Researcher: A phenylalanine, the second of an adjacent pair on a short helix, stands out at this site on the chaperone DnaK. We have a 78-residue minibinder to set against it.

The target sequence is MAAIIGIDLGTTRSAVAHIKDGEPEIIENSEGERVTPSIVAFDDGERLVGKPAKNQMVTNEENTVKSIKRHMGEDYTVTLEGEEYTPQEISSMILQKLKQDAEDKIGEEVTKAVITVPAHFDDTQRQATKDAGEIAGLEVERILNEPTAASFFSIRIR

The starting binder is DEEEELYEELREALIEELEEMMEVIRKEKGKDNVSREELKKEMMFQLELIAVRLGREDISKKVLRDLVDEAADKFFSR

Backbone model:
């Protein structure tokens, strides 16, 4: 069956869901958590993404990058262990981890995704997001706007 | 009171935004190629993901479904 995952690629935290039997199901990452820090690091040539990257950030600040979403669509690079990376390349590493976590849960290859972006993203930022998905091995079916009224979720609801 | 008024304002803003998102999807897929159920699934998908990101999984799925249902009712009645 065609499995499509949904990805919230956030500035500080990311999440992934699978639509199973018509209902969204949030996928836990390899750490058993439902959100993944949007952090990438390199340590002695090893790529770390998410919680492992966050856990060593204080002692490896020069080779750890966070909040890359702020630079999407920009002519910007970050240098990690002597190699330069664009925002879409760093974002692709986060997407690869989310893709792998989804595949582990579903038990089959995942090739298609819907990715959410802020409503204010321009065409260049949206294209960079699609490029990140492509680099990660995902066909981006759709770029979907995040609701701007997310403040509703900040209100105490019973 | 103030808290109830704010809730209703944000609720209505969210419903309106869901309607706009449904319109975007309809334009993308073509007028005759999108069903009510497909739009509701996409909106539920969106709301569940953002609830997780904001640490608000305590909000029941019924609340989210009611918002989506209301948005769909308004979207398809115009």
């Amino acid at each position: 069956m065609a499995a499509i995952i949904g990805i919230d690629l956030g500035t500080t935290r990311s999440a992934v869901a699978h639509i199973k039997d018509g209902e969204p199901e949030i996928i836990e990452n390899s750490e058993g958590e439902r959100v993944t820090p949007s952090i990438v690091a390199f340590d002695d040539g090893e790529r770390l993404v998410g919680k492992p990257a966050k856990n060593q950030m204080v002692t490896n600040e020069e080779n750890t990058v966070k909040s890359i979403k702020r630079h999407m669509g920009e002519d910007y690079t970050v240098t990690l262990e002597g190699e330069e990376y664009t925002p879409q390349e760093i974002s692709s590493m986060i997407l690869q981890k989310l893709k792998q976590d989804a595949e582990d849960k579903i038990g089959e290859e995942v090739t298609k995704a819907v990715i959410t972006v802020p409503a204010h993203f321009d065409d260049t930022q949206r294209q960079a997001t699609k490029d990140a998905g492509e680099i990660a091995g995902l066909e981006v079916e759709r770029i979907l706007n995040e609701p701007t009224a997310a403040s509703f979720f900040s209100i105490r609801i019973r | 009171d103030e808290e109830e008024e704010l809730y209703e304002e944000l609720r209505e803003a969210l419903i309106e935004e869901l309607e706009e998102m449904m319109e975007v999807i309809r334009k993308e897929k073509g007028k005759d190629n999108v069903s009510r159920e497909e739009l509701k699934k996409e909106m539920m998908f969106q709301l569940e993901l953002i609830a997780v990101r904001l640490g608000r999984e305590d909000i029941s799925k019924k609340v989210l479904r009611d918002l989506v249902d209301e948005a769909a009712d308004k979207f398809f009645s115009r």

Modeller: Every structure and every change in binding here is a computed prediction, not a measurement. The start has no reliably placed binding pose. Each variant alters the binder and is compared with the incumbent, the best design so far.

Researcher: What does E48→M/I50→L do?

Modeller: It scores above the start and becomes the incumbent. A defined pose appears, with helix 2 setting M48 against target P24 and I26, and L50 against target P147, A150 and F153. Both patches are nonpolar, which plausibly suits these side chains, though neither substitution is tested alone.

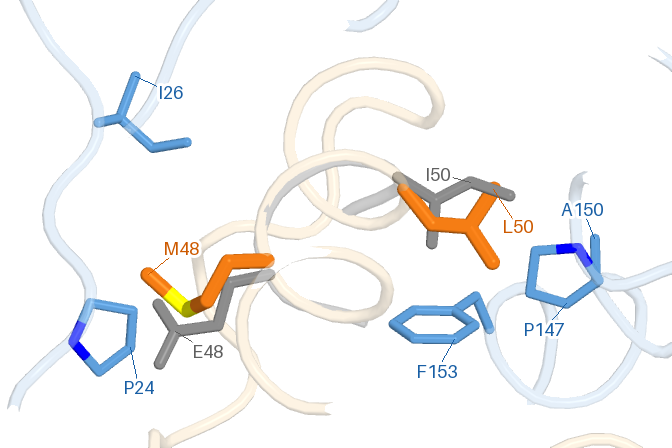
E48→M/I50→L near target P24, I26, P147 and F153, with old side chains gray, new ones orange and target residues blue. Dashes in these pictures mark polar contacts in a single prediction; only those that persist from model to model count as bonds in the text.

Researcher: And E17→L/E28→G/R53→M?

Modeller: Computed binding goes far down, and the pose becomes uncertain. In the incumbent, E17 hydrogen-bonds to target T148 and A149, E28 forms a salt bridge with target R142, and R53 bridges to target D8 and E146. None of the replacements can supply those polar interactions.

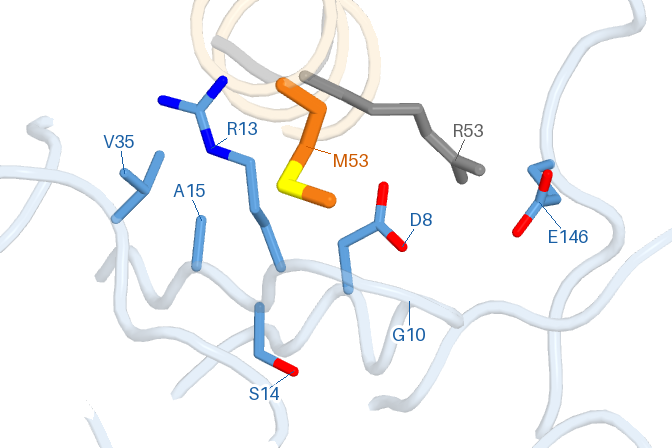
R53→M with target D8, R13 and E146.

Researcher: How about Y7→A/K29→E/L67→F?

Modeller: It scores level with the incumbent, which stays. Alanine gives up the tyrosine's packing on target F152, I155 and I157, while E29 turns a repulsion from target R142 into a salt bridge, albeit near target E141. F67 moves from target F152 to I155 as the pose shifts. Gains and losses may cancel.

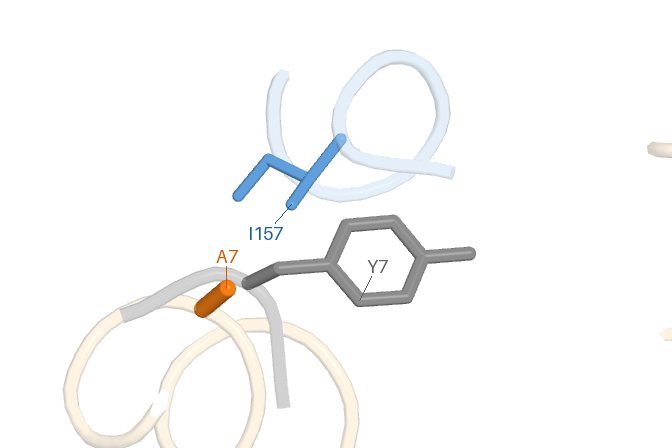
Y7→A by target I157, with the old binder laid onto the new pose.

Researcher: What about L54→K/I59→T?

Modeller: Computed binding is essentially unchanged, so neither is kept. Lysine still lies against target F153, presumably through its hydrocarbon stem, and adds A150. The loop threonine keeps target F153 but loses I157.

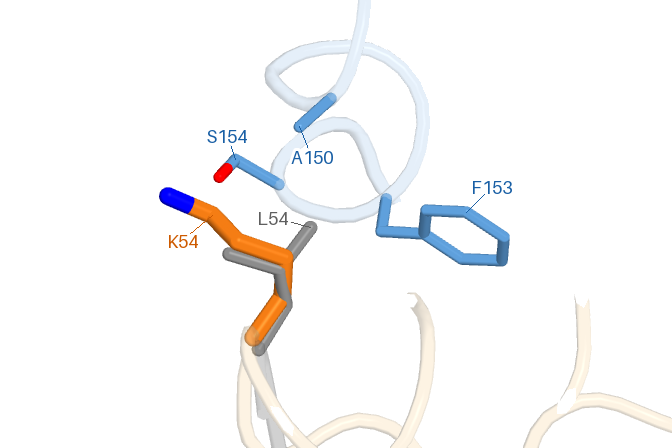
L54→K beside target A150, F153 and S154.

Researcher: Take F45→L/Q46→H, both in helix 2.

Modeller: The modelled interaction gets much stronger, and both carry forward. Leucine keeps target A17, H18 and I19, exchanging G6 for P24. Histidine replaces glutamine's hydrogen bond to target T116 with packing across V114, T116 and L144. A better fit against these strands is plausible, but the credit is shared.

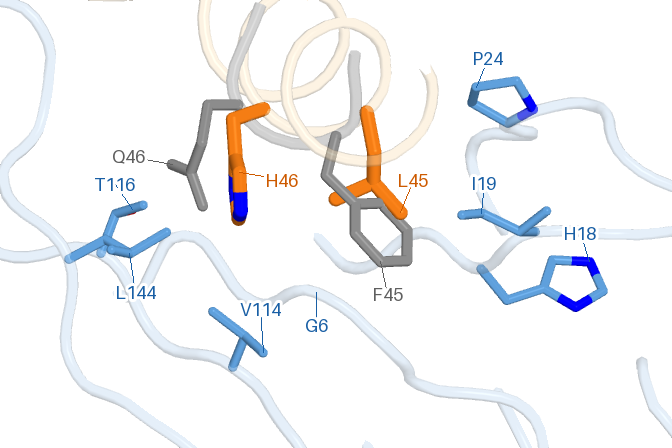
F45→L/Q46→H among target I19, P24, V114, T116 and L144.

Researcher: What happens with K29→R/H46→R/R65→Q?

Modeller: It scores far below the incumbent. R46 leaves target V114 and T116 and reaches toward N145 and P147, while Q65 loses the salt bridge to target E23. R29 gains one with target E141, apparently too little compensation, and still faces the positive R142.

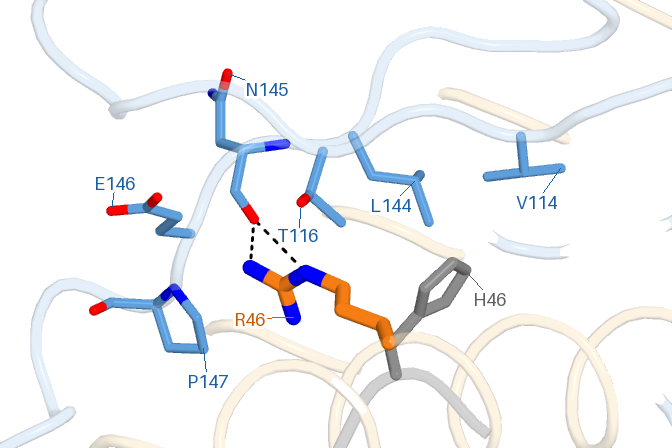
H46→R near target V114, T116, L144 and N145.

Researcher: And E17→I/H46→Q/S60→A?

Modeller: Computed binding goes down. Isoleucine touches target P147 but cannot make glutamate's hydrogen bonds to T148 and A149. Q46 loses target V114 and T116, and the pose shifts. Position 60 has no stable contact either way, so the first two substitutions are likelier causes.

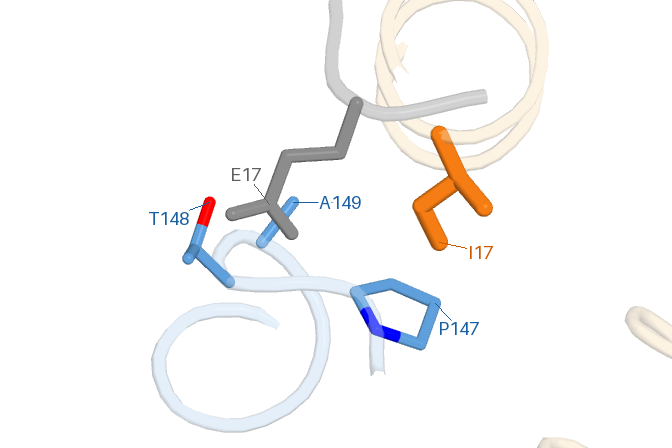
E17→I beside target P147, T148 and A149.

Researcher: How does Y7→F/L45→Q/R53→F fare?

Modeller: The modelled interaction gets much weaker. In a shifted pose, F53 spreads over the target strands around I7 and A15, but the salt bridges to D8 and E146 are gone. Q45 retains only target I19, and F7 loses target I155. Broad nonpolar contact may be a poor exchange for charge pairing here.

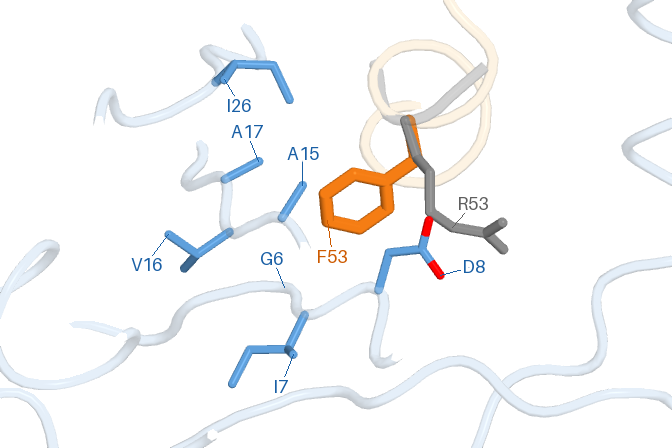
R53→F near target I7, D8, A15 and I26, with the old binder laid onto the new pose.

Researcher: What about L45→K/H46→Q?

Modeller: That scores below the incumbent. Lysine loses target I19 and brings a charge to a mostly nonpolar patch. Glutamine holds only target L144, where histidine also covers V114 and T116. The binder's salt bridges to target R142 from E42 and to target E23 from R65 also disappear.

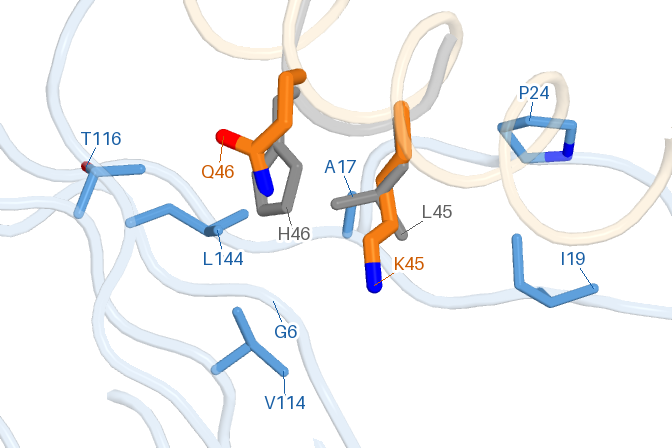
L45→K/H46→Q with target I19, P24, V114, T116 and L144.

Researcher: And V24→Y/L45→M?

Modeller: Computed binding goes up, making this the incumbent. Tyrosine in helix 1 rests on target L144, just as valine does. M45 reaches target G6 in place of I19, keeping A17, H18 and P24. Its flexible chain may settle better there, though the contacts alone don't explain the gain.

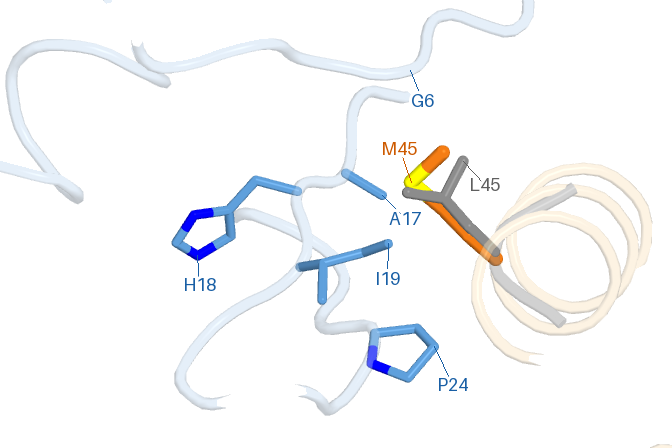
L45→M among target G6, A17, H18, I19 and P24.

Researcher: What does L14→I/M45→K give?

Modeller: A much weaker modelled interaction. K45 loses target G6 and again puts a charge on that patch. I14 exchanges target P147 for F153, and binder M21 and H46 both come off target L144. Lysine at 45 is a recurring suspect, though it never appears alone.

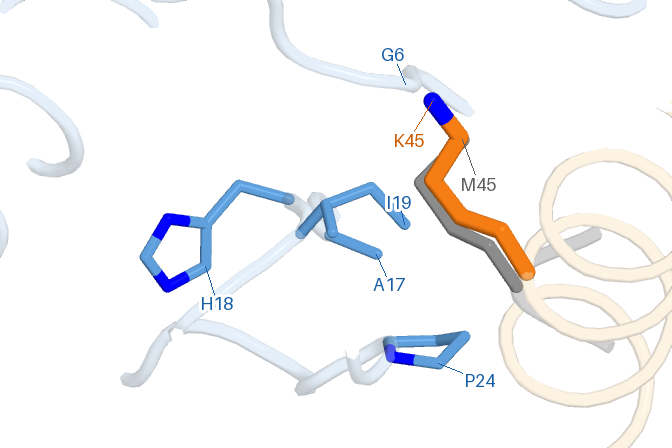
M45→K near target G6, A17, H18 and P24.

Researcher: How about E42→Q/L49→K?

Modeller: It scores far below the incumbent. Neutral Q42 loses the salt bridge to target R142. L49 nestles among target G6, I7, A15, V16, A17 and I26, and lysine gives up A15, V16 and I26. Although it reaches target D8, no salt bridge appears, so burying its charge is probably costly.

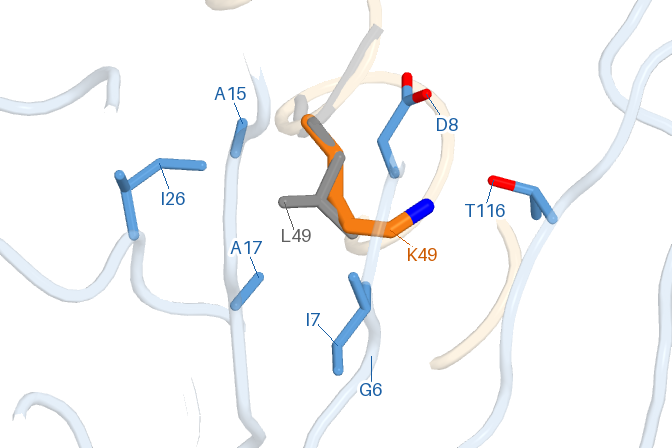
L49→K among target I7, D8, A15, A17 and I26.

Researcher: And A51→V/R53→K?

Modeller: Computed binding falls steeply, leaving no dependable pose. Lysine keeps the charge but may not span target D8 and E146 as arginine's broad guanidinium group does. Alternatively, valine may be too bulky where A51 meets target F153.

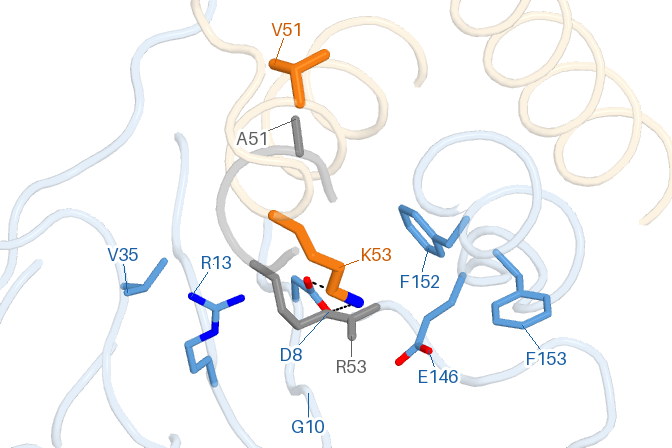
A51→V/R53→K with target D8, E146 and F153.

Researcher: What happens with Y7→L/R53→W?

Modeller: The modelled interaction gets far weaker, and the binder cannot be placed reliably. Tryptophan offers no charge to the two target acids, and leucine removes the ring lying on target F152, I155 and I157. An earlier variant tolerates alanine at 7, so position 53 is the likelier cause.

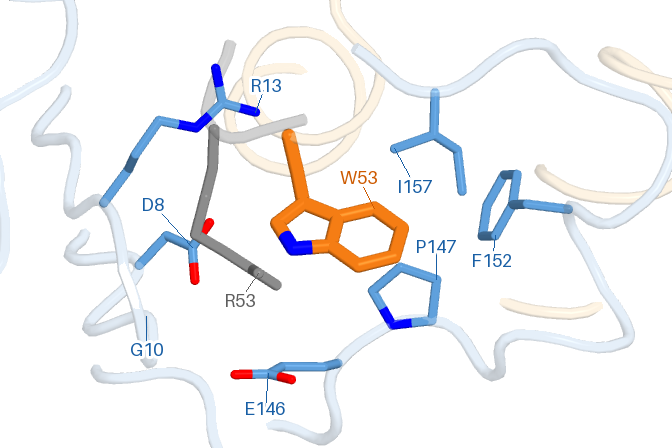
R53→W near target D8, R13 and E146.

Researcher: Take M21→G/A51→I/L67→T.

Modeller: That scores well below the incumbent, by a large margin. Glycine removes the side chain covering target L144 and P147, and may loosen helix 1. The pose shifts, with position 51 losing target F153 and position 67 losing target F152. Three nonpolar contacts fail together.

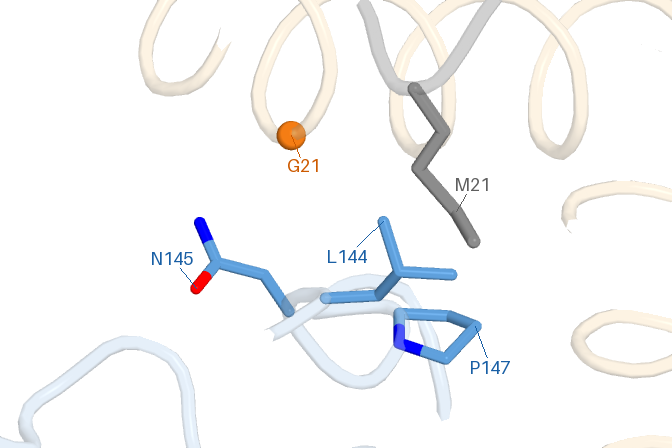
M21→G beside target L144, N145 and P147.

Researcher: And L47→A/E57→K?

Modeller: Computed binding goes down. Alanine no longer reaches target F153. In the loop, E57 forms a salt bridge with target R34, whereas lysine shares that residue's charge and makes no lasting contact. Either loss could matter.

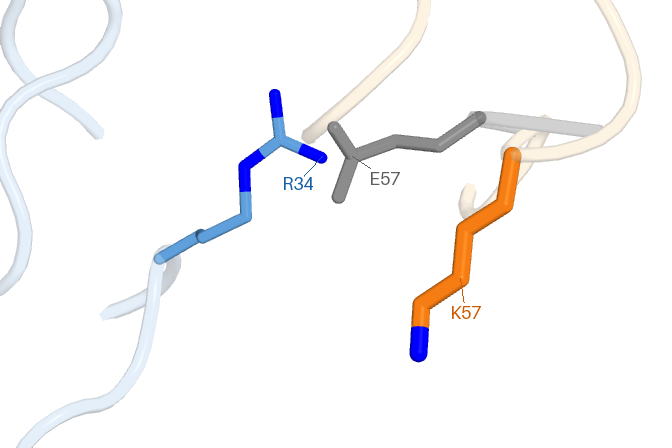
E57→K near target R34.

Researcher: What about L49→M/E57→D?

Modeller: The modelled interaction stays about as strong, and the incumbent remains. Methionine occupies much the same hollow as leucine, exchanging target I26 for D8, and aspartate keeps the bridge to target R34. Preserving the chemistry seems sufficient at both positions.

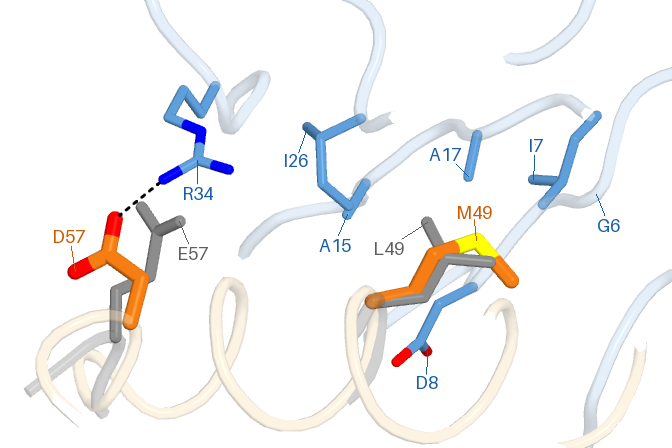
L49→M/E57→D with target D8, A15, I26 and R34.

Researcher: How does Y24→V/K41→A/L54→F fare?

Modeller: It scores above the incumbent and replaces it. F54 covers target A150 as well as F153, offering ring-to-ring packing. A41 keeps target I19 but loses G22, and the restored V24 still touches target L144. The phenylalanine is a plausible contributor, but lysine reaches the same two residues in a variant with no gain, so contacts alone cannot settle it.

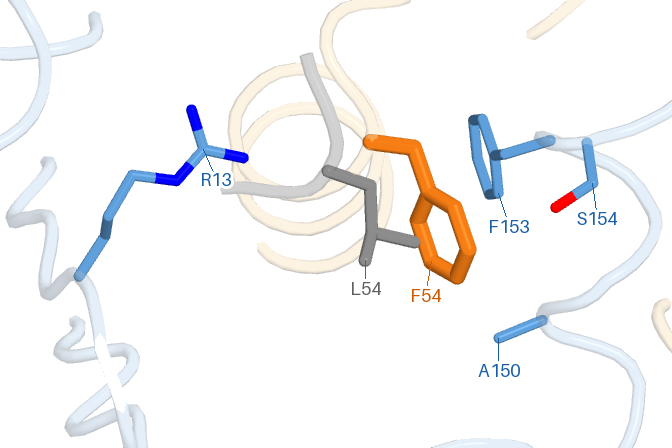
L54→F beside target A150, F153 and S154.

Researcher: Which design is best overall?

Modeller: That last one, which carries K41→A/F45→M/Q46→H/E48→M/I50→L/L54→F relative to the start. It scores far above the start and has a confidently predicted interface.

Its sequence is DEEEELYEELREALIEELEEMMEVIRKEKGKDNVSREELKAEMMMHLMLLAVRFGREDISKKVLRDLVDEAADKFFSR

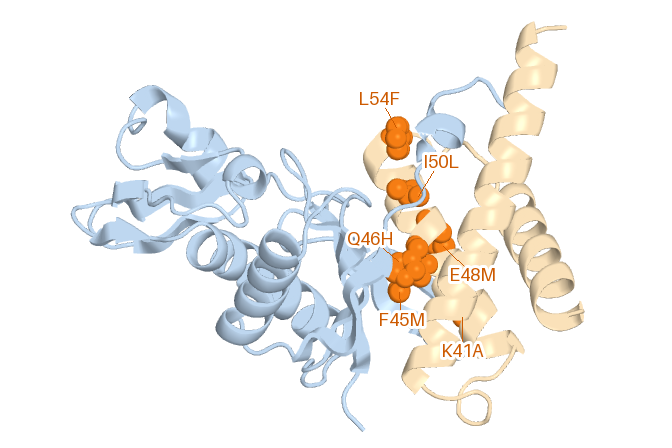
The final complex, with the target pale blue, the binder pale orange and side chains that differ from the start as orange spheres.

Researcher: So what does this target want from a binder?

Modeller: The predictions favor a nonpolar face on helix 2, flanked by matched charges. Binder M45, M48 and leucine or methionine at 49 cover the target strands around A17, P24 and I26, while H46 fits against target T116 and L144. Binder L47, L50, a small A51 and F54 surround target F153. From helix 1, L14 and M21 cover target P147.

Among polar contacts, they favor binder R53 between target D8 and E146, E17 hydrogen-bonding to target T148 and A149, and acids at 28 and 42 facing target R142 and at 57 facing target R34. Binder positions 7, 24 and 59 seem more forgiving.

Since the substitutions come in groups, each preference is an inference. The ones to avoid appear to be lysine or glutamine at 45, lysine at 49, branched side chains at 51, and any replacement of E17, H46 or R53.